Scientist: The target is the B3/B4 tRNA-binding domain-containing protein from Halocatena.

Target sequence: MDRIVVTEDVRQIGIKNPVGCLINGLDVRSEATKLDEHVTELERKIDTKSEEILSRKEVTSYHDVFEAVGHPGQEPAGEQLIRLIEEQGLNRHNNVVDAYNIASAERGMGLGMHDVTALSGDVYVHRASGGERILPIFHEKPVQATAGDVLHEVDGQILGILGPVDRDAGAYRVTEATEQALLLSLGNEETSEEDNRAVCRRAYDLICETCPDATLTFLDVVTQDAADADSVAASP

Starting minibinder: MKVYKNTKEPELEVPEDIPDEEVIEKILEKFPDVVEWKKDEESPRAYNMKTKDGKKFFLFLVPDEDLEQ

Folding the sequences together gives this model.
Amino acid sequence: MDRIVVTEDVRQIGIKNPVGCLINGLDVRSEATKLDEHVTELERKIDTKSEEILSRKEVTSYHDVFEAVGHPGQEPAGEQLIRLIEEQGLNRHNNVVDAYNIASAERGMGLGMHDVTALSGDVYVHRASGGERILPIFHEKPVQATAGDVLHEVDGQILGILGPVDRDAGAYRVTEATEQALLLSLGNEETSEEDNRAVCRRAYDLICETCPDATLTFLDVVTQDAADADSVAASP
Amino acid sequence: MKVYKNTKEPELEVPEDIPDEEVIEKILEKFPDVVEWKKDEESPRAYNMKTKDGKKFFLFLVPDEDLEQ
């Protein structure tokens, strides 16, 4: 996994300072009791301060991205997570998924985390041609991208979508077989590169509480002309 | 029923009324390099595939009624 390639037409809709990193040395387990105090504190914070978090410019400006994509009213992933925590607490999955969900909810910033153990090459963040089908994580029914939805993909595989939903693909979710993961914060006009790095760093710090051998490497991010990206994405 | 690999175009189409064993047989004919497969634990109409050279990919099935547009 070498770099993140962002097309100019993605930057034009407000995704200016995306950050991605590789996390190696993962030891994914269903038991995550070392995170219990973090979860309790998160749930207390959400219970008392969710509207404060959700009203910050860094959080509300994700709606501007979805409006520019063509899906006004779509609820951004960070907001969805906070609302779910308000209703029922944090759903617990495993030590790694719980860690990045804590980091995401603390800031109201959506994170994508993808098992890339068996994937190679650049990460492409580009706008969909339309018609691509994705089965989102925790969904039984796929969604279909419309032209201009934001996709991120590696090795010909769609890892996530900002479109009719804001979701990671189920195919590359973190499981007990995951050894290497890609962590992405795409951000918006109000999130700096530092903001996006900070949420990724927080997720990594929480991962280290149960994965002592974990390492983090930030990827270089480059901007590419949309025509060039379309040509590369169409290759086998 | 159509089988997808997170792409715009389906990889193949299978009849809706055939047994699961026949479905996977048709899939494996399309992907001869697959040496290991497993139904996904979270997604009821999805399969995790592993090729001889260690690549992994995901397939999901969409019933015809979910394709009506």

All the structures and binding effects we discuss are computed predictions, not measurements.

What does the binder mutation D66S do in the first trial?

Colleague: Predicted binding is essentially unchanged. This loop residue loses its negative charge, but the binder has no reliable placement on the target either way, so there are no contacts to interpret. The starting sequence remains the working design.

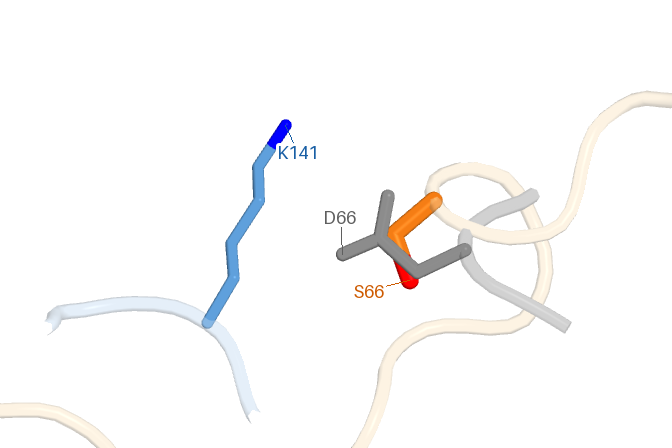
D66S near target K141, with the old side chain in gray, the new one in orange and target residues in blue. Dashes in these pictures mark polar contacts in a single prediction; some don't hold up in repeat predictions, and the text doesn't count them.

Scientist: And T7S+F60Y?

Colleague: Again, predicted binding holds level. Binder position 7, in a loop, loses a methyl group, while position 60, in the fifth strand, gains a hydroxyl. How the binder docks stays uncertain, and neither mutation is kept.

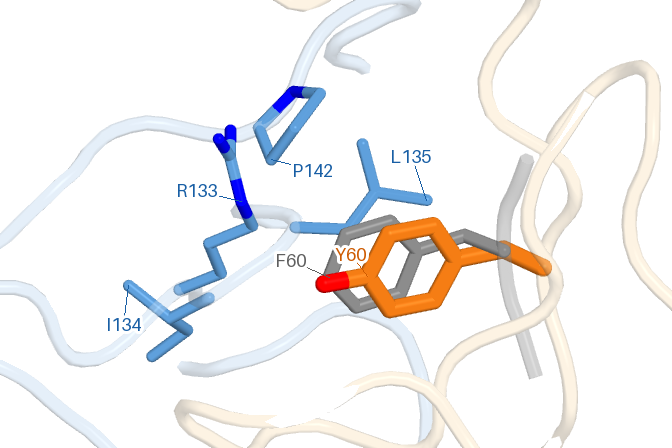
F60Y with target R133, I134, L135 and P142.

Scientist: What about F58Q, in that same strand?

Colleague: This design is predicted to bind far more tightly. The binder now takes up a defined position, with Q58 resting against target A171. Glutamine is slimmer and more polar than phenylalanine, so the ring may have obstructed this approach, though without a trustworthy earlier structure that is only an inference. F58Q enters the working design.

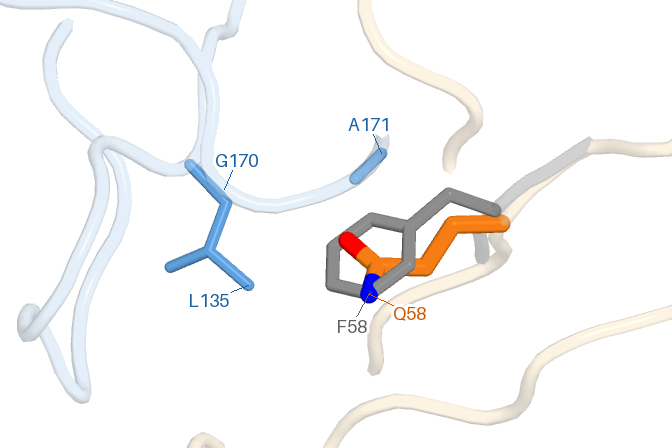
F58Q with target L135, G170 and A171.

Scientist: How does N6G fare in the binder's early loop?

Colleague: The modelled interface deteriorates. N6 lies against target I134 and hydrogen-bonds to the backbone of target L135, whereas glycine only grazes target E132, R133 and I158. Binder T7 also loses its backbone hydrogen bond with target R133. Removing the side chain probably both frees an anchor and loosens the loop, so N6 stays.

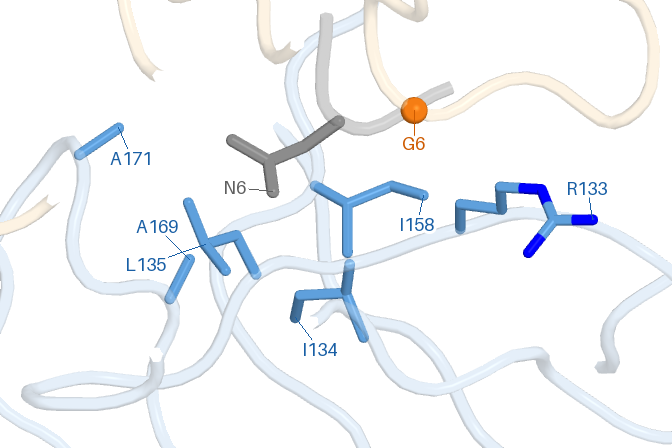
N6G with target R133, I134, L135 and I158 among the surrounding residues.

Scientist: What happens with N6H+K55R?

Colleague: The pair is predicted to bind much more weakly. H6 still meets target I134, but it also leans on target I158 and hydrogen-bonds to that residue's backbone instead of L135's. In the fifth strand, binder K55 has a salt bridge to target D155, while arginine only brushes D155 and nearby A118, despite carrying the same charge. Binder K8 loses contact with target E132 too. Either mutation could be responsible, and both are dropped.

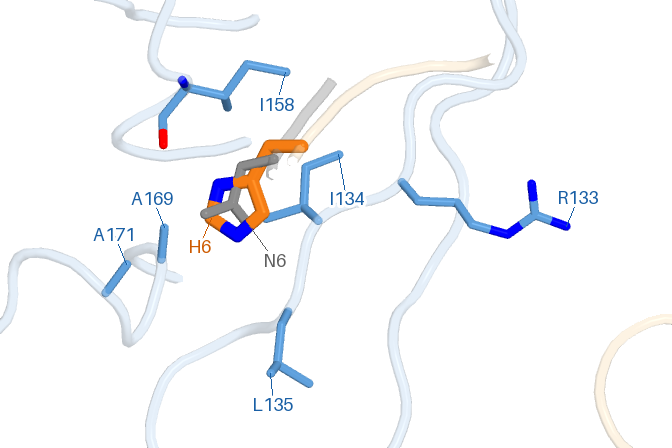
N6H with target R133, I134, L135 and I158 among the surrounding residues.

Scientist: And K56T, next along the strand?

Colleague: The modelled interface is about as good as before. K56 rests on target A118 and hydrogen-bonds through its backbone to target Y172. Threonine gives up A118, keeps that bond, and adds bonding from its hydroxyl to Y172 and from its backbone to target Q157. Meanwhile, binder N6 shifts to target I158, leaving I134 and L135, and binder T7 loses its backbone bond with target R133. Gains and losses may cancel, and the working design keeps K56.

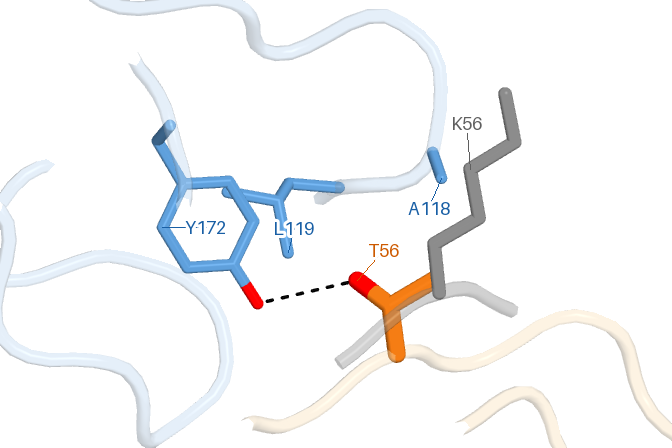
K56T with target A118, L119 and Y172.

Scientist: What comes of E42D+R45Y, both in one binder loop?

Colleague: Together they are predicted to bind more tightly. E42 simply lies against target R173. The shorter aspartate forms a salt bridge with it, and also nestles against target F138 and hydrogen-bonds to its backbone. R45 has no lasting contact, whereas tyrosine lays its ring against target E140 and K141, plausibly a better neighbour for that lysine than another positive charge.

Elsewhere, binder S43 meets target L135 and binder Y4 loses a hydrogen bond to target R133. Binder N6 trades target I134 and L135 for contact with I158 and a backbone bond with R133. Both mutations join the working design, though their contributions cannot be separated.

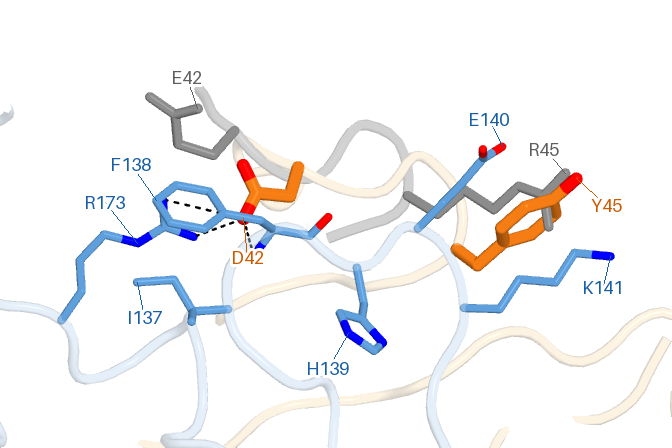
E42D+R45Y with target F138, E140, K141 and R173 among the surrounding residues.

Scientist: What does N6G do on this background?

Colleague: Predicted binding is weaker. Glycine loses the contact with target I158 and the backbone bond with target R133, and only skims E132 and R133. Binder K8 comes away from target G131, and a new backbone hydrogen bond from binder Q58 to target Q157 apparently cannot compensate. N6 is retained.

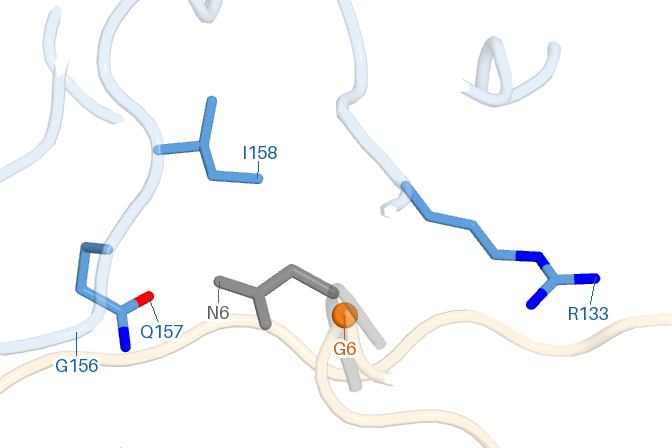
N6G with target R133, G156, Q157 and I158.

Scientist: And K56T, with D42 and Y45 present?

Colleague: This time the modelled interface improves. Here K56 only rests against target A118 and Y172, while threonine hydrogen-bonds to Y172 through both backbone and side chain. Binder F60 loses contact with target I134, but the early loop keeps its bonds. That may be why a mutation that was neutral earlier now helps: its value depends on the rest of the interface. T56 goes into the working design.

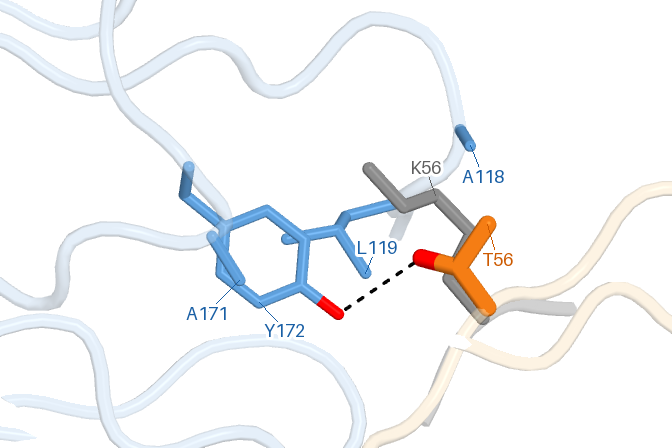
K56T with target A118, L119, A171 and Y172.

Scientist: How does N6G behave alongside T56?

Colleague: The design is again predicted to bind more weakly. Glycine preserves the backbone bond with target R133, but cannot replace asparagine's hydrogen bond to the backbone of target G156 or its contact with target I158. Binder F60 regains target I134, yet the result still suggests that the asparagine side chain matters in its own right. It stays.

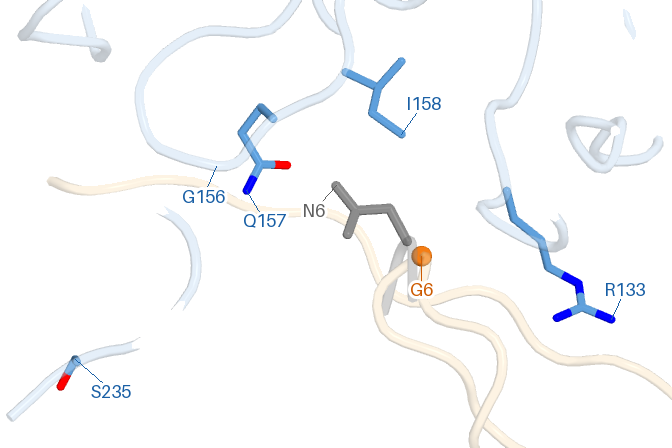
N6G with target R133, G156, Q157, I158 and S235.

Scientist: What about Y4K, in the binder's first strand?

Colleague: The modelled interface deteriorates sharply. Y4 lies against target R133, and with lysine there the binder can no longer be placed with confidence. An aromatic ring offers arginine a broad surface, whereas lysine removes that surface and brings a like charge close. Either effect could contribute, and Y4 is kept.

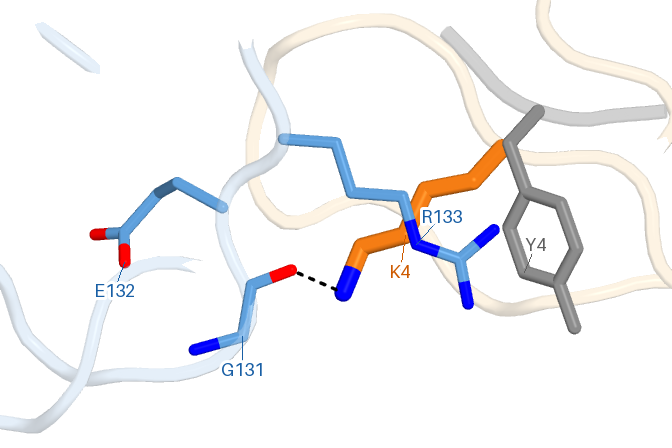
Y4K with target G131, E132 and R133.

Scientist: And F57K, in the fifth strand?

Colleague: It is predicted to bind more weakly. Both side chains make only glancing contact with target Q157 and Y172, so the local contacts don't explain it. Binder Q58 leaves target A171, binder K55 settles against target D155, and binder N6 switches its side-chain bonding from the backbone of target G156 to those of R133 and I158. Perhaps phenylalanine supports the binder's own structure. The working design retains it.

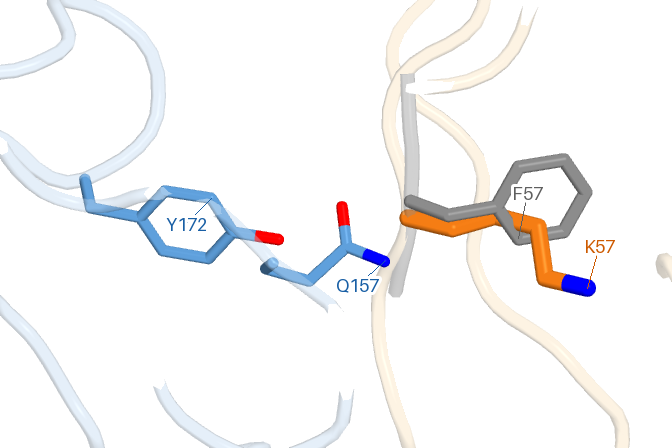
F57K with target Q157 and Y172.

Scientist: What is the effect of D40G+F60Q?

Colleague: Predicted binding becomes far weaker. Binder D40, in a loop, rests on target L135, and glycine keeps no steady contact. F60 spreads across target R133, L135 and P142, while glutamine keeps P142 and hydrogen-bonds to R133 but leaves L135. Binder D42 also loses its hold on target F138, and binder D66 its salt bridge with target K141. In return, binder E41 pairs with target R173 and binder Y45 reaches target P142.

Uncovering the hydrophobic L135 is a plausible cause, but both mutations do that, so neither can be singled out. Both are discarded.

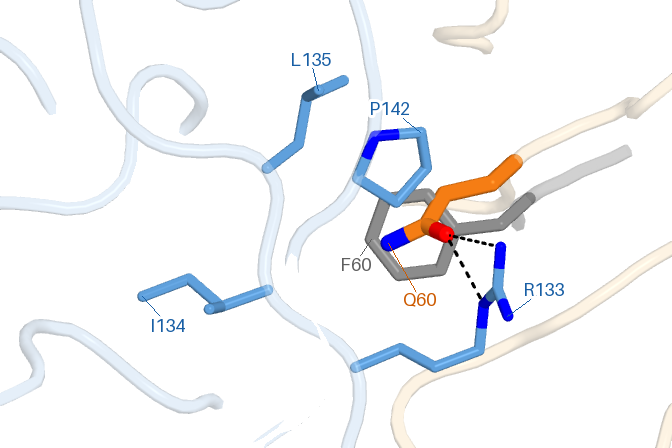
F60Q with target R133, I134, L135 and P142.

Scientist: How about K8P, in the early loop?

Colleague: There is no clear change in predicted binding. Lysine is only loosely in touch with target G130, G131 and R133, while proline sits against G131. Binder N6 again swaps the backbone of target G156 for those of R133 and I158. The loop seems to accommodate a rigid residue without benefiting, so K8 remains.

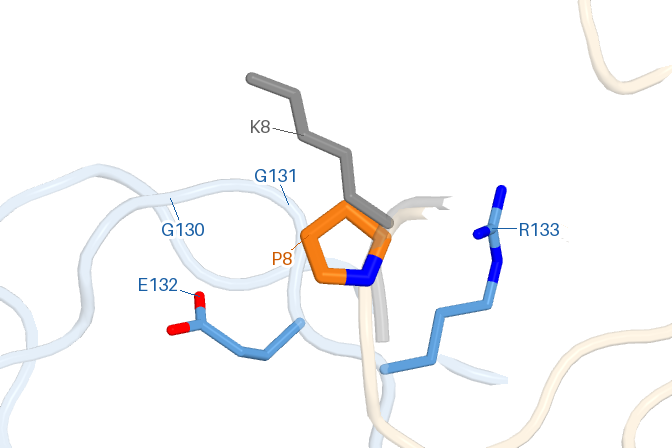
K8P with target G130, G131, E132 and R133.

Scientist: And L67E?

Colleague: The modelled interface neither improves nor deteriorates appreciably. This position lies in the binder's tail, where neither leucine nor glutamate keeps in contact with the target, which probably explains why the added charge matters so little. It is not carried forward.

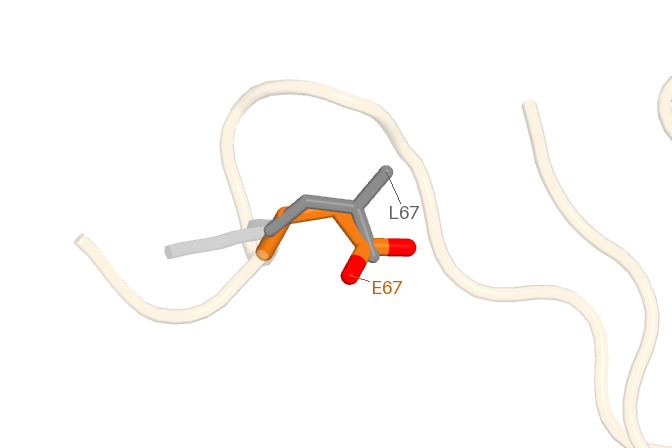
L67E, with no target residue close enough to be drawn.

Scientist: Which design comes out best overall?

Colleague: The one carrying E42D+R45Y+K56T+F58Q. It is predicted to bind far more tightly than the start, and its interface is modelled with confidence.

Final sequence: MKVYKNTKEPELEVPEDIPDEEVIEKILEKFPDVVEWKKDEDSPYAYNMKTKDGKTFQLFLVPDEDLEQ

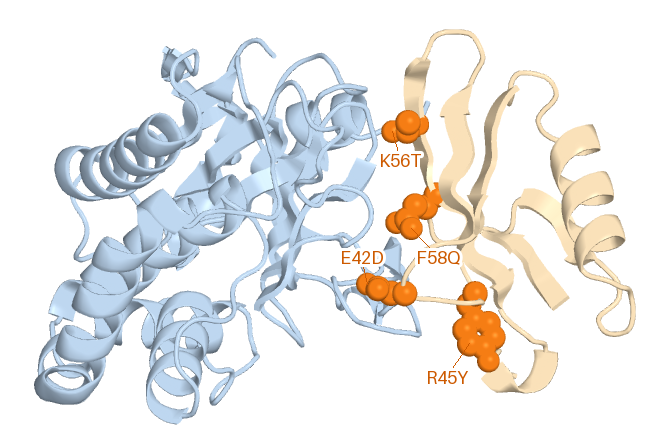
The whole final complex, with the target in pale blue, the binder in pale orange and side chains that differ from the start as orange spheres.

Scientist: So what does this target want from a binder?

Colleague: Near the binder's N terminus, the predictions favor aromatic Y4 against target R133, and asparagine at position 6, whose small polar side chain reaches the backbone of target G156 and lies against I158. The backbones of binder N6 and T7 also hold target R133.

In the middle loop, they favor the short acidic D42 beside target F138 and R173, together with aromatic Y45 over target E140 and K141. Binder D40 and S43 cover target L135, and binder S43 and P44 meet target E140.

Along the fifth strand, the favored set is K55 for target D155, hydroxyl-bearing T56 for target Y172, glutamine at 58 against target A171, and hydrophobic F60 across target R133, L135 and P142. Binder D66 adds a salt bridge to target K141.

The predictions argue against lysine at binder positions 4 or 57, glycine at 6 and phenylalanine at 58. N6H+K55R and D40G+F60Q are also best avoided, though the evidence covers them only as pairs. Positions 8 and 67 appear tolerant of the substitutions tried.